The target was GDP-mannose pyrophosphatase from Bacteroidota.

Target sequence: MFWKTLSSDYISNHIYFTARRDKCQRDDGTIVDPYFVVELPTSATALALTTDNRVIMVKQYRHPIGEVILETPGGFIDPGEDFAIGMNRELLEETGYSFQSIEPLGRVAANPGVLNNYTELFLARGGVKQQDQMLDHNEEIEVVEISIDDLKEMLLRGDIKQSLHVNCIFYALLKMGQITFNNQGITSPTT

Starting minibinder sequence: GLSVAENRDIFLKNALDQFFESNGYDPDDDEAFAQFQKSAAPLVKLYQKIGGDDEPFDFESLR

Here is the predicted structure of the unmutated complex.
């Protein structure tokens, strides 16, 4: 059920917004035109823990929704960059913390009906503050430390608004043994 | 509190092990090791800037 791309025309090639219009053909010959794609690089985010198991989070203003939200730290990975290397670099620049381990948790697609990228998810451990933030001119980020218990409570209340970060937190908590699956709902009757 | 250099070395050893394991590389694969070095070089420079250390990092020390 793969489609053939017959042509692509860029609507925007701006560094902050790359978008194209595709003309596609299905296996049965049906033409799908237009199909709009927004291009993004691979991104990464981490549940980031200090050596004393405090969670490093960030607050940012997200202009499209007009809100300041609490997020797991993260950013874009350069093409060809090892994902764990890129993740630790982003964490160091964005939060001033460096981490002893960056463990992969998997990857998810944020919006594959529109976006062509994946997000790599990580658990970062052994974080130590090394310096002040090294932010780009277009970044305004506040670093916040919270407990794991506070994070769990916030997650349950729906206070974490970014879906990729909700995914990252859940996978990290499962990996840490902080939450588990259980099978109590399935039993075999005895006769 | 770990020093910048100690924290860097712990991370790089873990990252190298993960890189080799996930790709199934032989531990003696020099081409794979060179690929890892190229990928890690920007991060090593960032660590050097933070620690005020201009000495070249010896990647062979990770093996």
């Amino acid at each position: 059920m793969f489609w053939k791309t017959l042509s692509s025309d860029y609507i925007s090639n701006h560094i902050y917004f790359t978008a194209r219009r595709d003309k596609c053909q299905r296996d049965d010959g049906t033409i799908v035109d237009p199909y709009f794609v927004v291009e993004l690089p691979t991104s990464a985010t981490a549940l980031a823990l200090t050596t004393d198991n405090r969670v490093i989070m960030v607050k940012q203003y997200r202009h499209p929704i007009g809100e300041v939200i609490l997020e797991t730290p993260g950013g874009f990975i350069d093409p060809g960059e090892d994902f764990a290397i890129g993740m630790n670099r982003e964490l160091l620049e964005e939060t001033g913390y460096s981490f002893q381990s960056i463990e992969p948790l998997g990857r998810v697609a944020a919006n594959p009906g529109v976006l062509n990228n994946y997000t790599e998810l990580f658990l970062a451990r052994g974080g130590v503050k090394q310096q002040d933030q090294m932010l780009d001119h277009n970044e305004e980020i506040e670093v916040v430390e919270i407990s794991i218990d506070d994070l769990k409570e916030m997650l349950l209340r729906g206070d974490i608004k970014q879906s990729l970060h909700v995914n990252c937190i859940f996978y990290a908590l499962l990996k840490m043994g902080q939450i588990t699956f259980n099978n109590q709902g399935i039993t075999s009757p005895t006769t | 509190g770990l020093s910048v250099a100690e924290n860097r070395d712990i991370f790089l050893k873990n990252a190298l092990d993960q890189f080799f394991e996930s790709n199934g590389y032989d531990p003696d694969d020099d081409e794979a090791f060179a690929q890892f070095q190229k990928s890690a070089a920007p991060l090593v420079k960032l660590y050097q800037k933070i620690g005020g250390d201009d000495e070249p990092f010896d990647f062979e020390s990770l093996r």

All structures and binding outcomes reported here were computed, and none was measured in an assay.

## Gln18 to Leu

The predicted change in binding for Gln18 to Leu was an increase. In the binder's first helix, glutamine had hydrogen-bonded to the backbone of target Ile102, whereas leucine lay against target Pro104. Binder Ile50 also gained contact with target Gln130. The nonpolar proline ring plausibly suited leucine, and this variant became the best design so far.

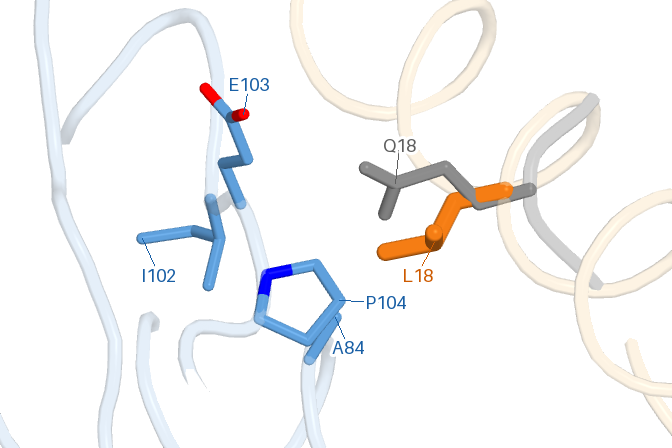
Gln18 to Leu, with the old side chain in gray, the new one in orange, and target Ala84, Ile102, Glu103 and Pro104 in blue. Here and below, any dashes link polar atoms that lie close in one sampled model; the description keeps to bonds found in a majority of the models.

## Leu43 to Tyr

Leu43 to Tyr was modelled as a probable impairment. Leucine, in the second helix, had contacted target Ile85 and Arg89. Tyrosine kept both and hydrogen-bonded to target Asn88, but binder Tyr47 switched its hydrogen bond from Asn88 to target Ser98, and binder Ala40 and Ile50 lost contact with target Ile85 and Gln130, respectively. The larger ring may have displaced its neighbors, and Leu43 was retained.

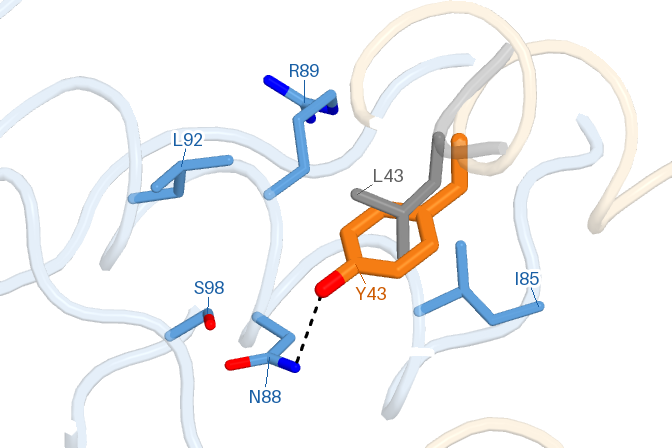
Leu43 to Tyr beside target Ile85, Asn88, Arg89 and Ser98.

## Ile10 to Tyr

When introduced into the first helix, Ile10 to Tyr was predicted to impair binding. Both side chains rested on target Gln100, so the ring found no new partner. Nearby, binder Phe11 gained a backbone hydrogen bond with Gln100, while binder Asn14 moved its bond from Gln100 to target Ile102 and touched target Ser101. These shifts did not clearly explain the loss, and Ile10 stayed.

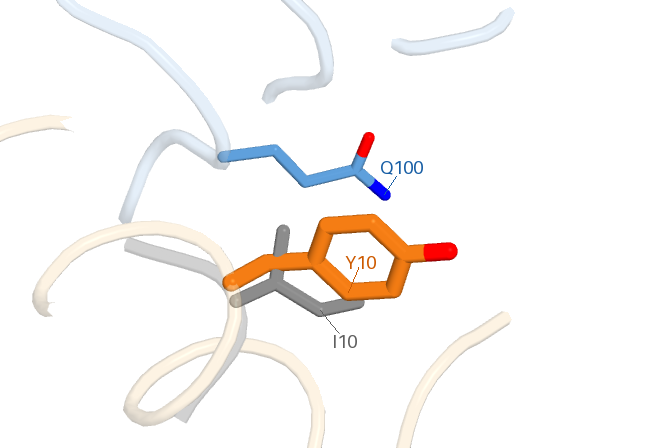
Ile10 to Tyr beside target Gln100.

## Phe36 to Val

Computed binding decreased with Phe36 to Val. Phenylalanine had extended from the second helix onto Ile85 in a target helix, which valine only grazed. Although binder Leu46 gained contact with target Glu93, valine was probably too short to cover the hydrophobic Ile85. The mutation was dropped.

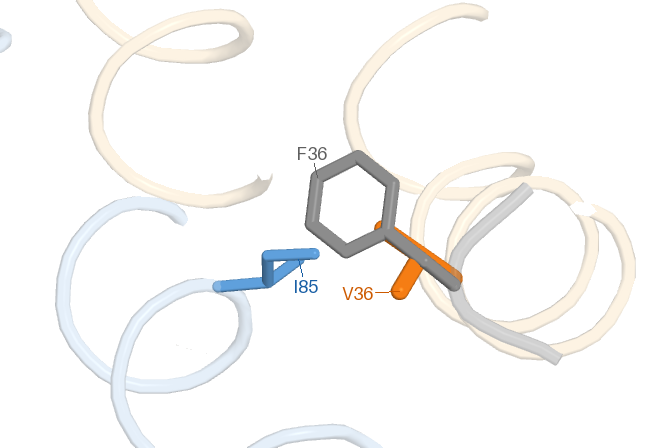
Phe36 to Val beside target Ile85.

## Leu46 to Lys

Leu46 to Lys was probably neutral for predicted binding. This second-helix position exchanged packing against target Leu92 and Met134 for contact with target Arg89 and a salt bridge to target Glu93. The charge pair may have roughly repaid the lost hydrophobic contact, and Leu46 was kept.

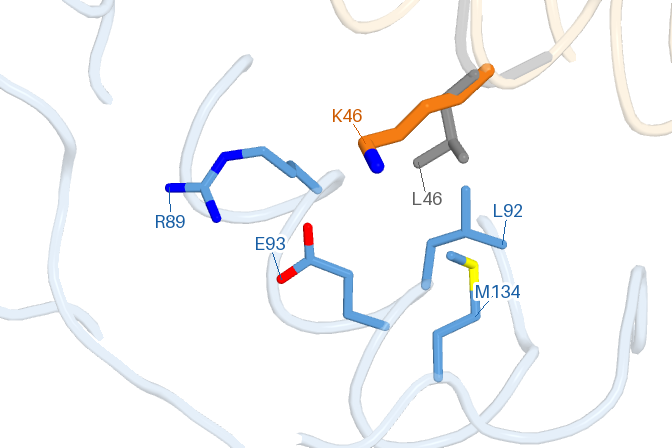
Leu46 to Lys among target Arg89, Leu92, Glu93 and Met134.

## Ser39 to Thr

When introduced into the second helix, Ser39 to Thr had essentially no predicted effect on binding. Threonine, which also carries a hydroxyl, preserved serine's hydrogen bond to the backbone of Asp82 in a target loop and added packing there. Binder Ala40 lost contact with target Ile85. With no net gain, serine remained.

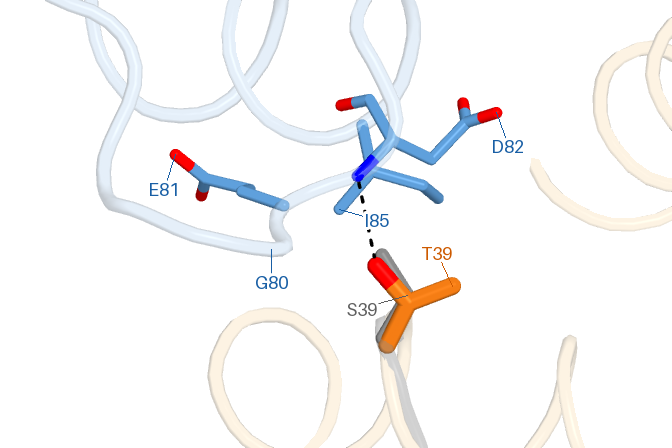
Ser39 to Thr near target Gly80, Glu81, Asp82 and Ile85.

## Ser39 to His

The predicted change for Ser39 to His was a decrease in binding. Histidine touched target Asp82 without bonding to its backbone, and binder Ala40 again left target Ile85. Because the threonine variant had tolerated that same Ala40 loss, the missing hydrogen bond was the likelier cause. Histidine was not adopted.

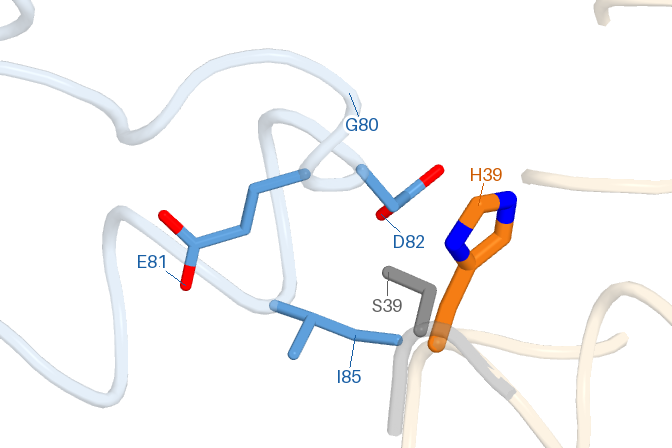
Ser39 to His near target Glu81, Asp82 and Ile85.

## Ser39 to Asn

Ser39 to Asn was computed to be a probable impairment and was set aside. Like histidine, asparagine contacted target Asp82 but lost the hydrogen bond, and binder Ala40 parted from target Ile85. Polarity alone thus appeared insufficient, presumably because bonding to this loop required a particular geometry.

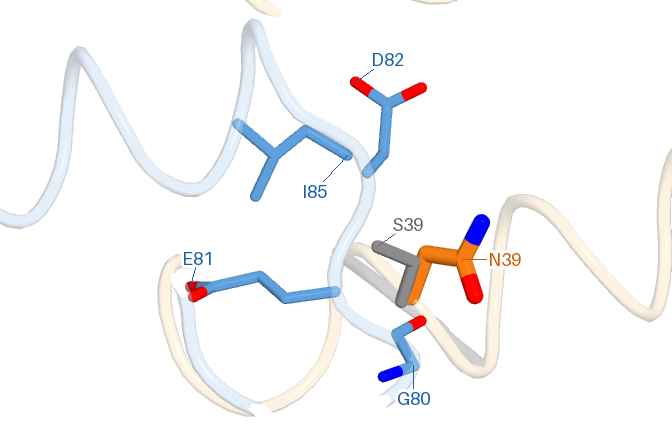
Ser39 to Asn near target Glu81, Asp82 and Ile85.

## Leu18 to Met

In this binder, Leu18 to Met was predicted to impair binding severely. Methionine kept leucine's contact with target Pro104 and added target Ile102, so the contacts did not explain the loss. One possibility was the cost of ordering a more flexible side chain. Leucine was retained.

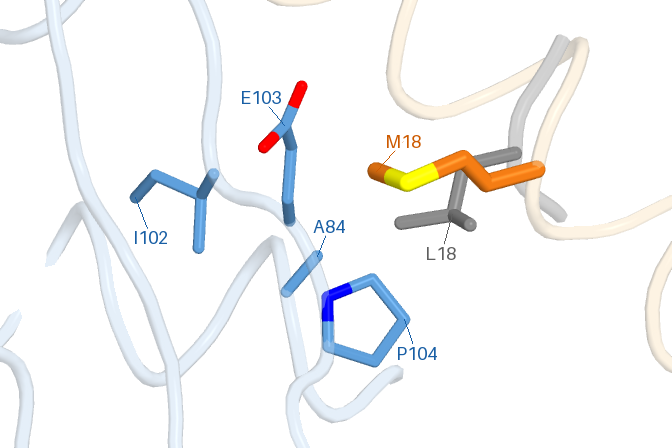
Leu18 to Met beside target Ile102 and Pro104.

## Ala40 to Ser

Modelled binding decreased sharply with Ala40 to Ser. Both residues touched target Ile85 from the second helix, but neighboring binder Ser39 lost its hydrogen bond to the target Asp82 backbone. A hydroxyl against a hydrophobic side chain may have been unfavorable and unsettled the adjacent loop contact. Ala40 stayed.

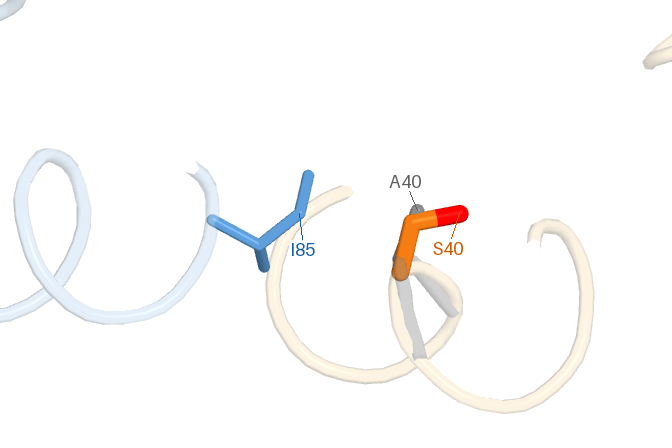
Ala40 to Ser beside target Ile85.

## Phe11 to Glu

Phe11 to Glu was a probable improvement in predicted binding. From the first helix, phenylalanine had contacted target Ile85, Asn88, Phe99, Gln100 and Ile102. Glutamate instead lay against target Asn88 and Ser98 and hydrogen-bonded to the backbone of Phe99 in a target strand.

Binder Asn14 shifted its hydrogen bond from target Gln100 to Ile102 and touched Ser101. Binder Asn7 reached target Gln130 but lost its bond to Ser98, and binder Tyr47 lost its bond to target Asn88. Satisfying the strand backbone may have outweighed the lost aromatic packing, although the wider rearrangement left the cause uncertain. This variant, carrying Leu18 and Glu11, became the best design so far.

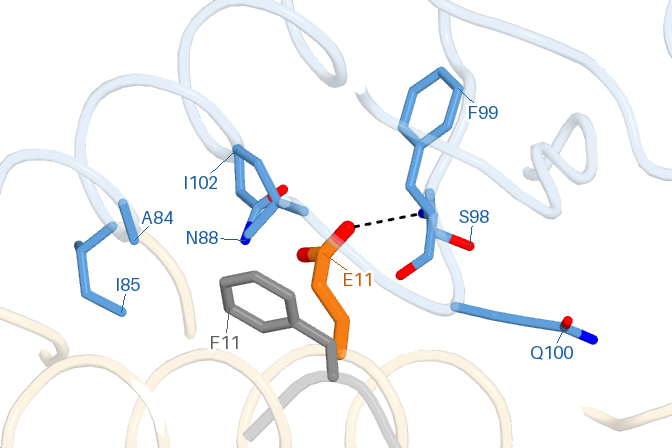
Phe11 to Glu among target Ile85, Asn88, Ser98, Phe99, Gln100 and Ile102.

## Ile50 to Ala

When introduced into the second helix, Ile50 to Ala greatly impaired predicted binding. Isoleucine had rested against target Leu92 and Gln131, and the variant could not be placed reliably on the target. Alanine probably left too little nonpolar bulk to reach them, and Ile50 was kept.

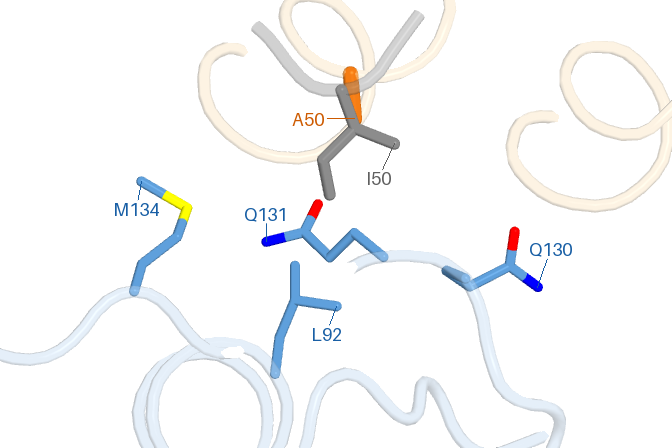
Ile50 to Ala near target Leu92, Gln130, Gln131 and Met134.

## Leu18 to Tyr

The computed change for Leu18 to Tyr was a large decrease in binding. No dependable model of the complex emerged to show what replaced leucine's contact with target Pro104. Together with glutamine and methionine, tyrosine suggested that this site preferred a compact, branched, nonpolar side chain. Leu18 remained.

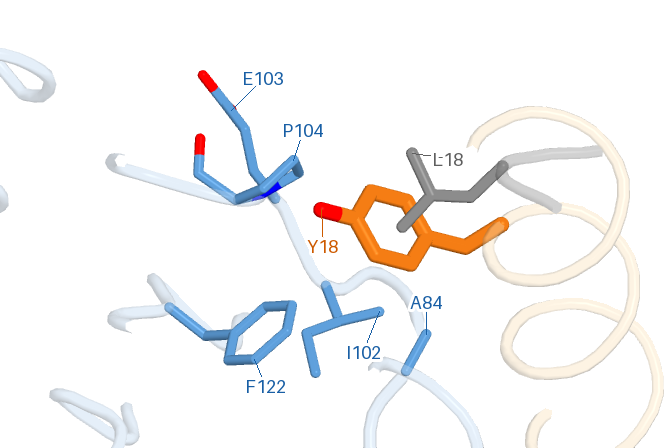
Leu18 to Tyr, laid onto the earlier design's pose, near target Ile102, Pro104 and Phe122.

## Ser39 to Arg

Ser39 to Arg was modelled as a probable improvement. Arginine lay along target Glu81 and Asp82 and held a hydrogen bond to the Asp82 backbone through its own backbone. Its positive charge plausibly suited this acidic loop, although no salt bridge was seen.

Binder Pro42 gained contact with target Glu81, and binder Asn7 gained packing against target Ser98 as binder Tyr47 lost it. Binder Asn14 left target Ser101 and Ile102 to bond again with Gln100. Arg39 joined Leu18 and Glu11 in the best design so far.

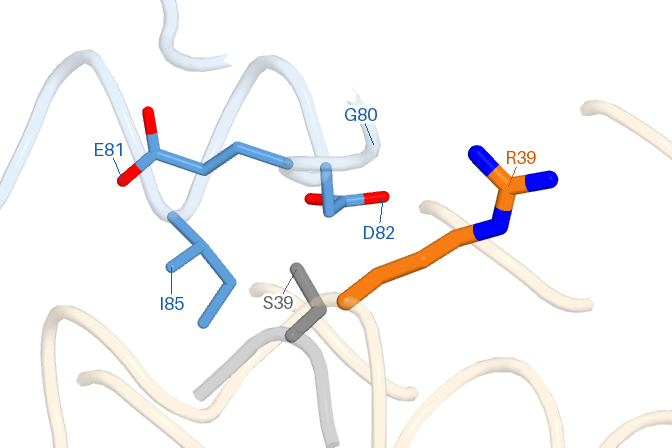
Ser39 to Arg near target Gly80, Glu81, Asp82 and Ile85.

## Arg39 to Lys

In this binder, Arg39 to Lys was predicted to impair binding severely. Lysine preserved the charge, the packing against target Glu81 and Asp82, and the backbone hydrogen bond, so the contacts offered no explanation. Arginine's broad, flat guanidinium group may have mattered beyond its charge, and arginine was retained.

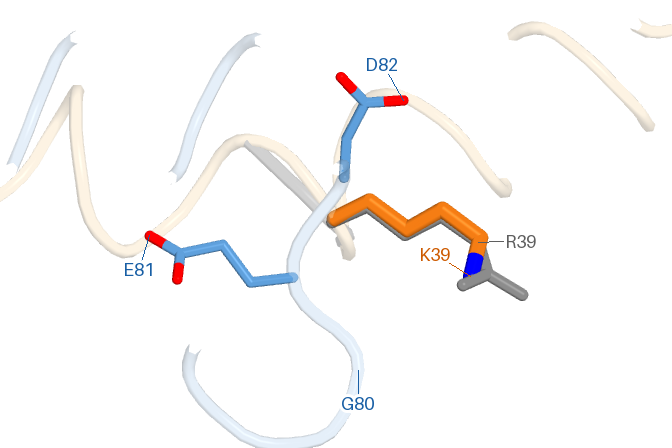
Arg39 to Lys beside target Gly80, Glu81 and Asp82.

## Tyr47 to Arg

Predicted binding fell steeply with Tyr47 to Arg. From the second helix, tyrosine had both contacted target Leu92 and hydrogen-bonded to target Ser98, whereas the variant's placement was uncertain. A flexible, charged side chain probably could not fill both roles, and the mutation was dropped.

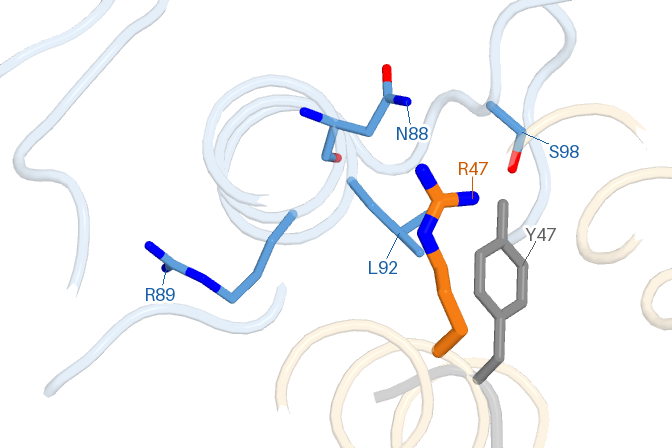
Tyr47 to Arg, laid onto the earlier design's pose, near target Asn88, Arg89, Leu92 and Ser98.

## Arg39 to Met

Arg39 to Met was computed to be a probable impairment, and a large one. The complex was too uncertain for its contacts to be compared with arginine's at target Glu81 and Asp82. Methionine offered length without charge or side-chain hydrogen-bond donors, which may have suited the acidic loop poorly. Arg39 stayed.

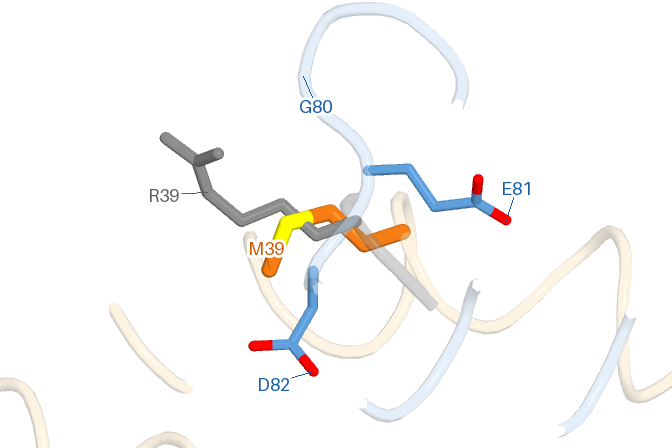
Arg39 to Met beside target Gly80, Glu81 and Asp82.

## Final design and target preferences

The best design overall combined Phe11 to Glu, Gln18 to Leu and Ser39 to Arg. It was predicted to bind far better than the starting design, with a confidently modelled interface.

Final sequence: GLSVAENRDIELKNALDLFFESNGYDPDDDEAFAQFQKRAAPLVKLYQKIGGDDEPFDFESLR

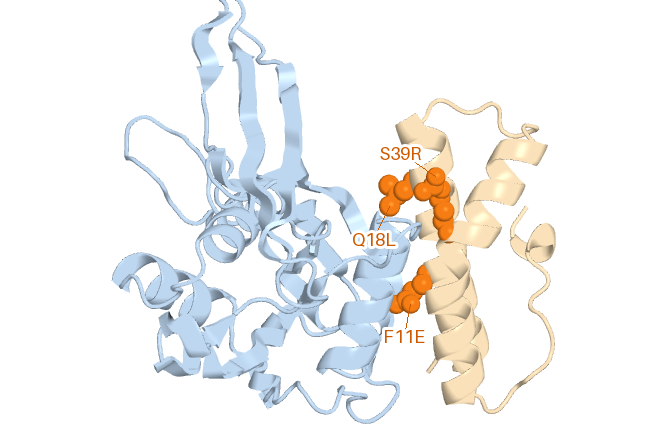
The final complex, with the target in pale blue, the binder in pale orange, and the side chains of binder Glu11, Leu18 and Arg39 as orange spheres.

Along the binder's first helix, the predictions favored polar side chains that bonded to the target's strand backbone, with Glu11 at Phe99 and Asn14 at Gln100, followed by leucine at position 18 against target Pro104. Along the second, they favored arginine at 39 beside the target's acidic loop and a largely nonpolar face elsewhere. That face placed a large Phe36, a small Ala40 and an aliphatic Leu43 around target Ile85, with Tyr47 and Ile50 on target Leu92. Position 46 accepted either leucine or lysine.

The predictions disfavored shrinking binder positions 36 or 50, adding a hydroxyl at 40, placing tyrosine at 10, 18 or 43, and putting arginine at 47. They also argued against losing the hydrogen bond from position 39 to target Asp82, and against seemingly close substitutes such as methionine for Leu18 and lysine or methionine for Arg39.